# A nanobody against an Imm8 family immunity protein

A loop proline, cradled by leucines of the starting nanobody, marks the binding site on this target, an Imm8 family immunity protein from Gammaproteobacteria. Beside the loop lie helices carrying both aromatic and charged side chains.

Target sequence: RYITRKVRLKPEVKSYDCIDYDPIDTYKFDDPDDVDFWINFTIGPVDFDGGDNFQVRVATFSNIGRNESPRHCILIDKFSFSQVISKVSEFLSKCEGRDWEEVSIKLSEFMCWEFQDYKPYREE

Starting nanobody: QVQLQESGGGLVQAGGSLRLSCKASGIPPSNFLVTWYRQAPGKERELVALIYRSGFIETVDSVKGRFTISRDNVQNTVYLEMNNLKPEDTAVYYCNAENPYTGIEYWGQGTQVTVSS

The predicted pose of the binder on its target:
Amino acid sequence: RYITRKVRLKPEVKSYDCIDYDPIDTYKFDDPDDVDFWINFTIGPVDFDGGDNFQVRVATFSNIGRNESPRHCILIDKFSFSQVISKVSEFLSKCEGRDWEEVSIKLSEFMCWEFQDYKPYREE
Amino acid sequence: QVQLQESGGGLVQAGGSLRLSCKASGIPPSNFLVTWYRQAPGKERELVALIYRSGFIETVDSVKGRFTISRDNVQNTVYLEMNNLKPEDTAVYYCNAENPYTGIEYWGQGTQVTVSS
């Protein structure tokens, strides 16, 4: 068996959308200190077109704690789209991998991957 | 079997410090999203701080700069170091570990923190 240097895939945001607040990047909330909504990110490898959908909750701390998990949630004090994007970029920086499956599994710590529960087996 | 046990609570004067521990058995806490919550009498439970598997942390704004969450992977323990304590920090503090991929959670029984003025 020959093992060559492995190329590491790096994830990047390809697009985003939010059904409830469109367009989310310019939306003006009445109370940015009190938000709780879901946003979709399409994330795929650098230098490839397309990607998978990952959904993440964006919530101010006031909306988390009562029987609700912070799992797959971007926690902020006051809504700012630029801060949301900054936190997503921080998550992506930890999610490089040998192939897209490894990257996607790492991303799914932070975000709800559209295929989260549909991997029936993995050969090792 | 999985168990979480909090310790380190007690009575402290305002301005004092405590370090809470959440010791895990049956799981390595580095595989979980670990969160400290607190609940004062008559109030809803609120998130205080969390640490991801990756080591990223989040801390609620009201305690930022005063409380620090950290993890010791050798001792399988997550800490909440609390400094400059205020009477409004009085609560039962709970540790929660959640598998971020499956959503399965485990809770400790809580440790009382009482801050006197």

Nothing here is measured: the structures are predicted, and each outcome comes from comparing modelled interfaces. Residues are numbered sequentially along each chain, not by an antibody convention. Each candidate makes one change to the reference, the best design so far, and is compared with it.

## The margins of CDR1 and CDR3

What does N31S do in the binder's CDR1?

Result: Predicted affinity is essentially unchanged, and the starting design remains the reference. Neither Asn31 nor the serine has a lasting contact with the target, so this exchange of small polar residues probably has little to act on.

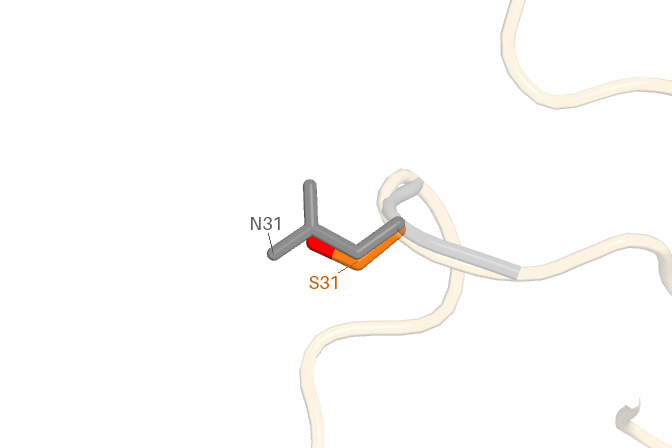
N31S is shown with no target residue near enough to draw; in the close-ups, the old side chain is gray, the new one orange and target residues blue. Here and below, any dashes link polar atoms that lie close in one sampled model; a bond that most other predictions lack is treated as absent in the text.

How does N99Y fare in CDR3?

Result: It underperforms in silico and is dropped. The binder's Asn99 only grazes the target's Arg71, yet with tyrosine the complex cannot be modelled reliably. So faint a contact does not explain the loss, though the bulky ring might disturb the shape of CDR3.

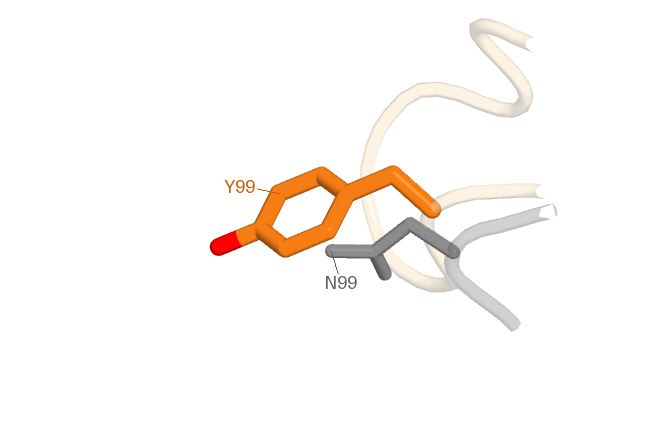
A close-up of N99Y, with no target residue near enough to draw.

## CDR2 and CDR1 along the target's helices and loop

What follows from S54A in CDR2?

Result: The calculation favors it, and this candidate becomes the reference. The binder's Ser54 hydrogen-bonds to the target's Glu109 through its backbone, so the bond survives removal of the hydroxyl. Alanine also rests against the target's Phe110, suggesting that a small nonpolar group suits this spot beside an aromatic ring.

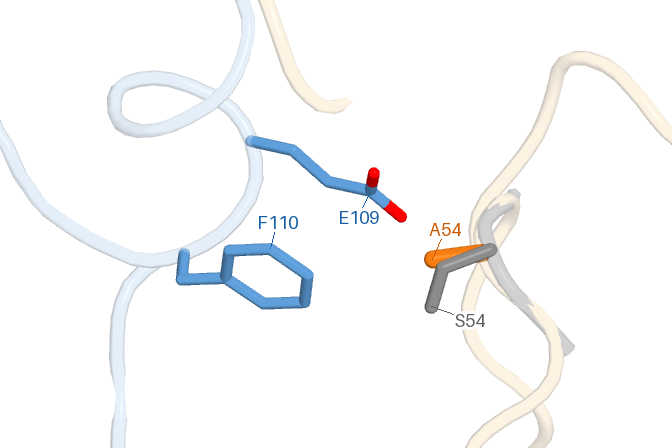
S54A with the target's Glu109 and Phe110.

What about L33K in CDR1?

Result: Predicted affinity falls sharply, so leucine stays. The binder's Leu33 lies against the target's Pro70 and Arg71, whereas the lysine version has no dependable modelled position. Lysine probably gives up a nonpolar fit against the proline while bringing positive charge close to the arginine.

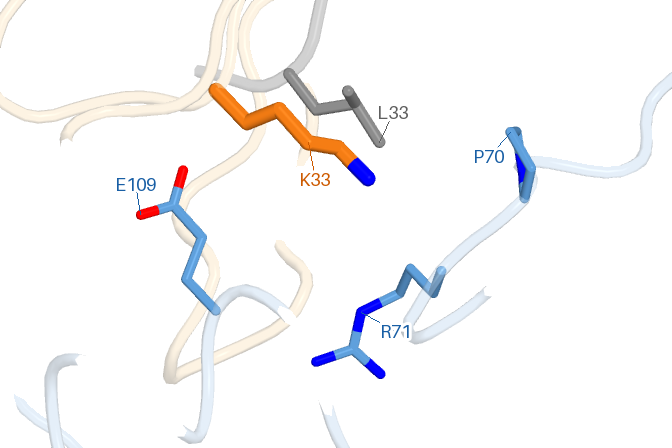
L33K with the target's Pro70, Arg71 and Glu109.

How does E58L in CDR2 compare?

Result: This candidate is disfavored by the calculation and set aside. The binder's Glu58 forms a salt bridge with the target's Lys87, and leucine trades it for contact with the target's Phe61 and Leu75. The charge pair appears to be worth more than the nonpolar contact replacing it.

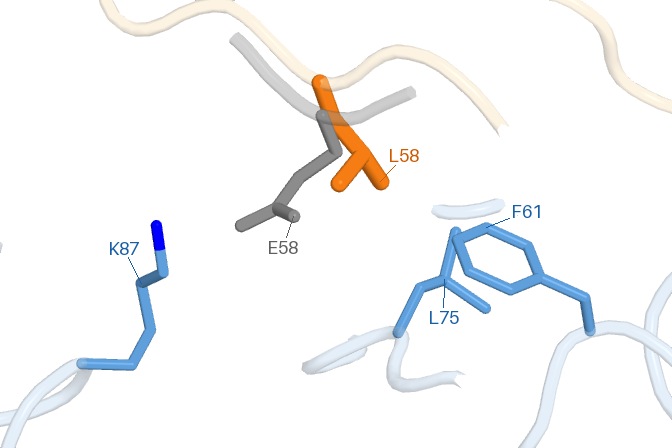
E58L with the target's Phe61, Leu75 and Lys87.

What happens with A54K?

Result: It underperforms badly in silico, and alanine is retained. The binder's Ala54 has its backbone bond to the target's Glu109 and its contact with Phe110, but lysine leaves the binding arrangement uncertain. A nearby glutamate might seem to invite a positive charge. However, a site that accepts serine and alanine may lack room for lysine, and the target's own Lys94 could repel it.

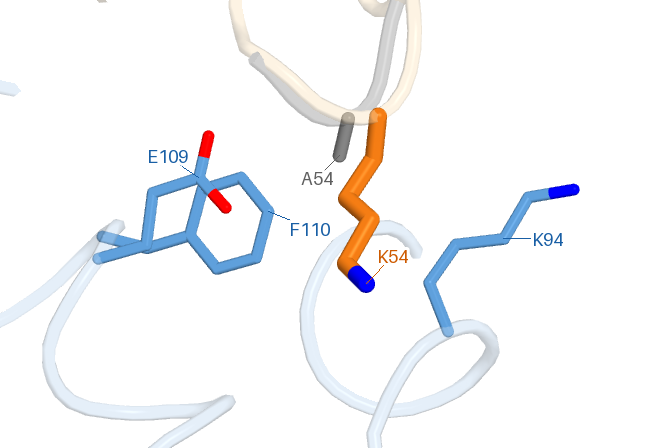
A54K with the target's Lys94, Glu109 and Phe110.

## The CDR3 tip and the aromatic patch facing CDR2

What is the effect of Y101G in CDR3?

Result: The calculation strongly disfavors it, and the reference stands. The binder's Tyr101 covers the target's helical residues Ile105, Ser108 and Glu109, while its backbone hydrogen-bonds to Arg71 and Gln116. With glycine, no trustworthy complex emerges. Losing the ring and loosening the loop could both contribute.

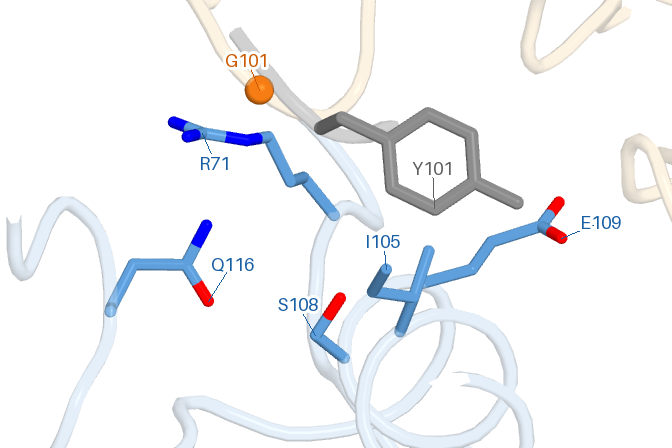
Y101G with the target's Arg71, Ile105, Ser108, Glu109 and Gln116.

And P100Y, one position earlier?

Result: Predicted affinity drops steeply, so proline stays. The binder's Pro100 touches the target's Glu109 and makes backbone hydrogen bonds to Arg71 and His72. The tyrosine version cannot be placed with confidence. Proline restricts the backbone and may hold the CDR3 tip in shape, which a larger, freer residue would not do.

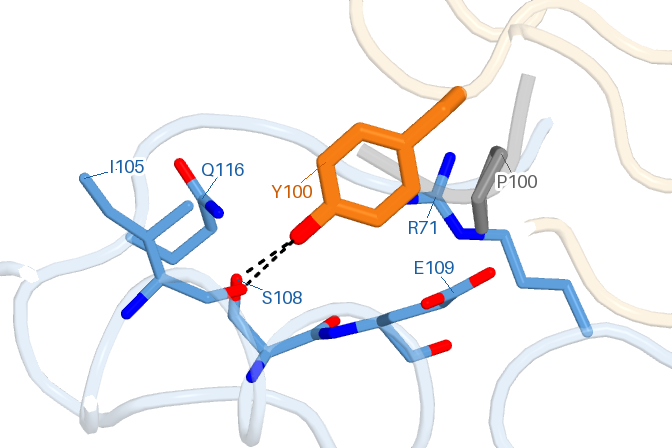
P100Y with the target's Arg71, Ile105, Ser108, Glu109 and Gln116.

What does Y52R do in CDR2?

Result: It outperforms the reference in silico and takes its place, carrying S54A along. The binder's Tyr52 lies against the target's Phe91 and Phe110 and hydrogen-bonds to the backbone of Cys73. Arginine keeps these contacts and also bonds to the backbone of the target's Pro70 and Arg71. Its long stem can rest on aromatic rings while its tip donates hydrogen bonds in several directions, a plausible source of the gain.

CDR3 adjusts too. The binder's Glu98 gains a salt bridge with the target's Arg71, while the backbone bonds from binder Pro100 to target His72 and from binder Tyr101 to target Arg71 disappear.

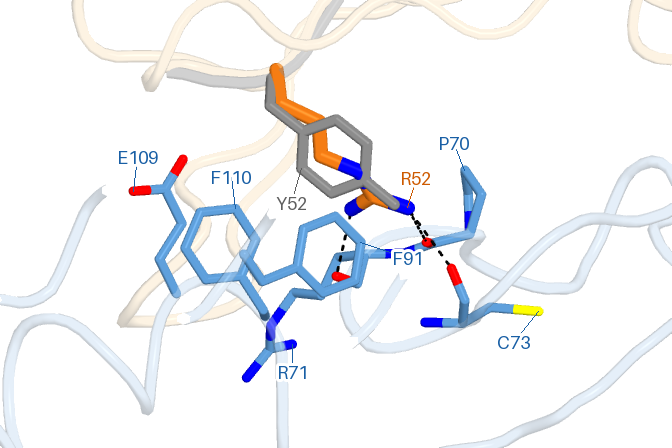
Y52R with the target's Pro70, Arg71, Cys73, Phe91, Glu109 and Phe110.

How does Y101S fare?

Result: A large fall in predicted affinity rules it out. Where the binder's Tyr101 covers the target's Ile105, Ser108 and Glu109, serine merely brushes Arg71 and Gln116. In CDR2, Arg53 and Ala54 lose their backbone bonds to the target's Glu109, and Ala54 leaves the target's Phe110. As with glycine, the missing ring seems to matter, perhaps because it helps seat both loops on the helix.

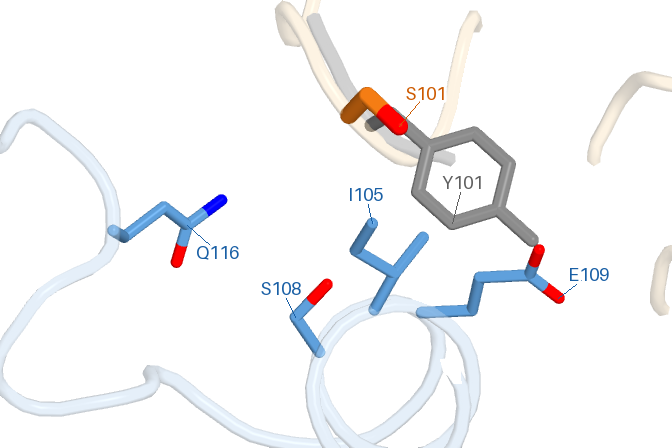
Y101S with the target's Ile105, Ser108, Glu109 and Gln116.

What comes of P100D?

Result: It is heavily disfavored by the calculation and is not kept. Like the binder's Pro100, aspartate bonds through its backbone to the target's Arg71 and touches Glu109, but it puts a negative charge beside that glutamate. Other contacts vanish: binder Arg52 with the target's Arg71 backbone, binder Ala54 with target Phe110, and binder Tyr101 with target Ser108. Repulsion may contribute, although the tyrosine result suggests that losing proline's shape is a shared cause.

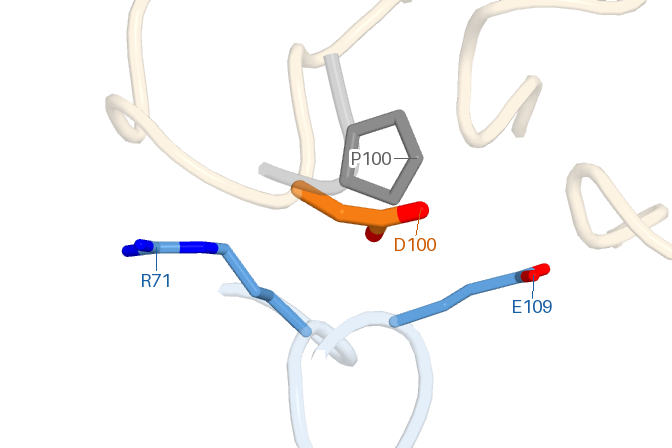
P100D with the target's Arg71 and Glu109.

How does F56I in CDR2 compare?

Result: Predicted affinity rises, and F56I joins Y52R/S54A in the reference. Phenylalanine and isoleucine touch the same target residues: Glu90, Phe91, Lys94 and Phe110. The binder's Ala54 now reaches the target's Lys94, while the binder's Glu58 comes near the like-charged target Glu90. The smaller, branched side chain may let CDR2 settle closer, but the contacts alone do not establish why it helps.

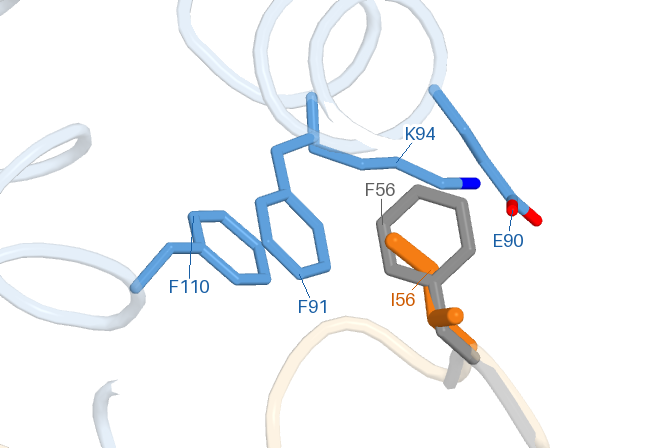
F56I with the target's Glu90, Phe91, Lys94 and Phe110.

What about Y101F?

Result: The calculation finds little difference, so the reference keeps tyrosine. Either ring lies against the target's Ser108 and Glu109. Taken with the glycine and serine candidates, this suggests that binder position 101 depends on the ring's broad surface and has little need of the hydroxyl.

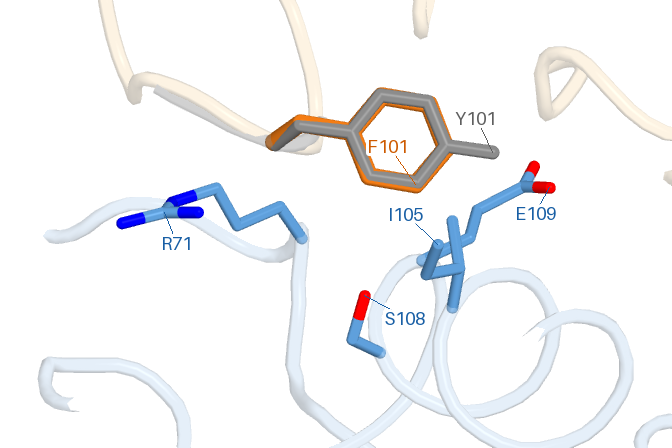
Y101F with the target's Arg71, Ile105, Ser108 and Glu109.

## CDR1 and the target's Pro70

What does L33P do?

Result: It falls far short of the reference in silico and is discarded. The binder's Leu33 contacts with the target's Pro70 and Arg71 give way to a glancing touch on Glu109. Binder Arg52 loses its bonds to the backbone of that proline and arginine, and binder Leu50 leaves target Leu75. The binder's Tyr101 regains its backbone bond to target Arg71 and its contact with Ile105, without making up the loss. Since lysine also fares poorly, this position seems to need both leucine's reach and its nonpolar character.

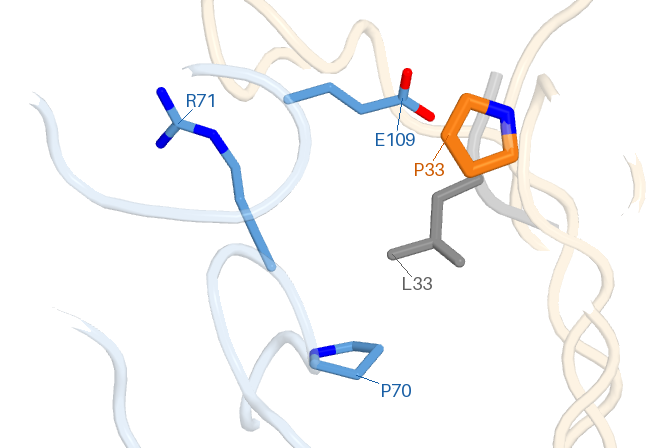
L33P with the target's Pro70, Arg71 and Glu109.

What is the effect of T35W in CDR1?

Result: Predicted affinity declines sharply, and threonine stays. The binder's Thr35 scarcely meets the target's Pro70, whereas tryptophan presses against it. In the framework, however, Leu47 loses the target's Pro70 while gaining Leu75, and Glu44 loses the target's Arg66. The large ring appears to displace existing contacts as it makes its own.

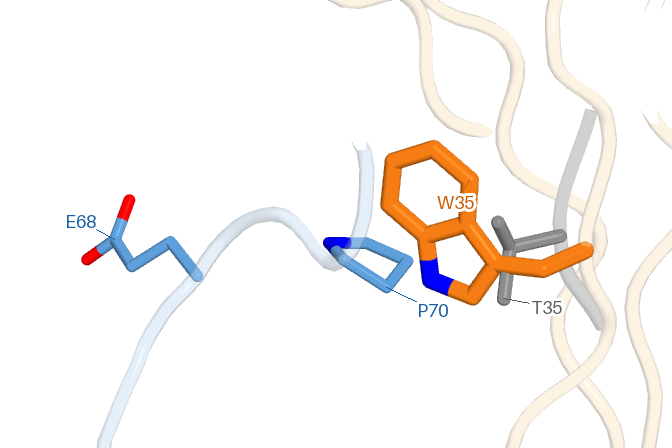
T35W with the target's Glu68 and Pro70.

## The complete interface

The best design overall carries Y52R/S54A/F56I, all in CDR2. It far outperforms the starting nanobody in silico, and its interface is predicted with confidence.

Final nanobody: QVQLQESGGGLVQAGGSLRLSCKASGIPPSNFLVTWYRQAPGKERELVALIRRAGIIETVDSVKGRFTISRDNVQNTVYLEMNNLKPEDTAVYYCNAENPYTGIEYWGQGTQVTVSS

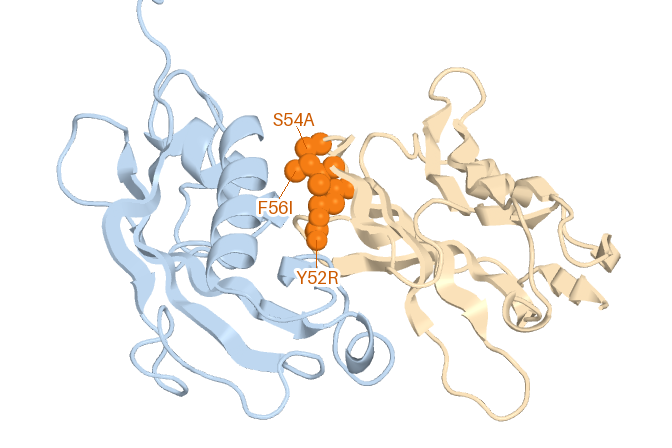
The final complex, with the target pale blue, the binder pale orange and the side chains that differ from the start as orange spheres.

What does this target want from a binder?

At the target's Pro70 and Arg71, the predictions favor leucine at binder position 33 and an arginine at 52 that reaches the loop backbone. The binder's Leu47, Leu50 and Glu98 also engage this loop in the model, though they are not varied here.

Over the target's Phe91 and Phe110, the calculations prefer compact nonpolar side chains: alanine at binder position 54 and isoleucine at 56. They also favor glutamate at 58 to pair with the target's Lys87. Against the target's Ser108 and Glu109, they favor proline at binder position 100 followed by an aromatic ring, either tyrosine or phenylalanine.

The changes to avoid, according to the predictions, are lysine at binder position 33 or 54, proline at 33, leucine at 58, bulky rings at 35, 99 or 100, aspartate at 100, and very small residues at 101.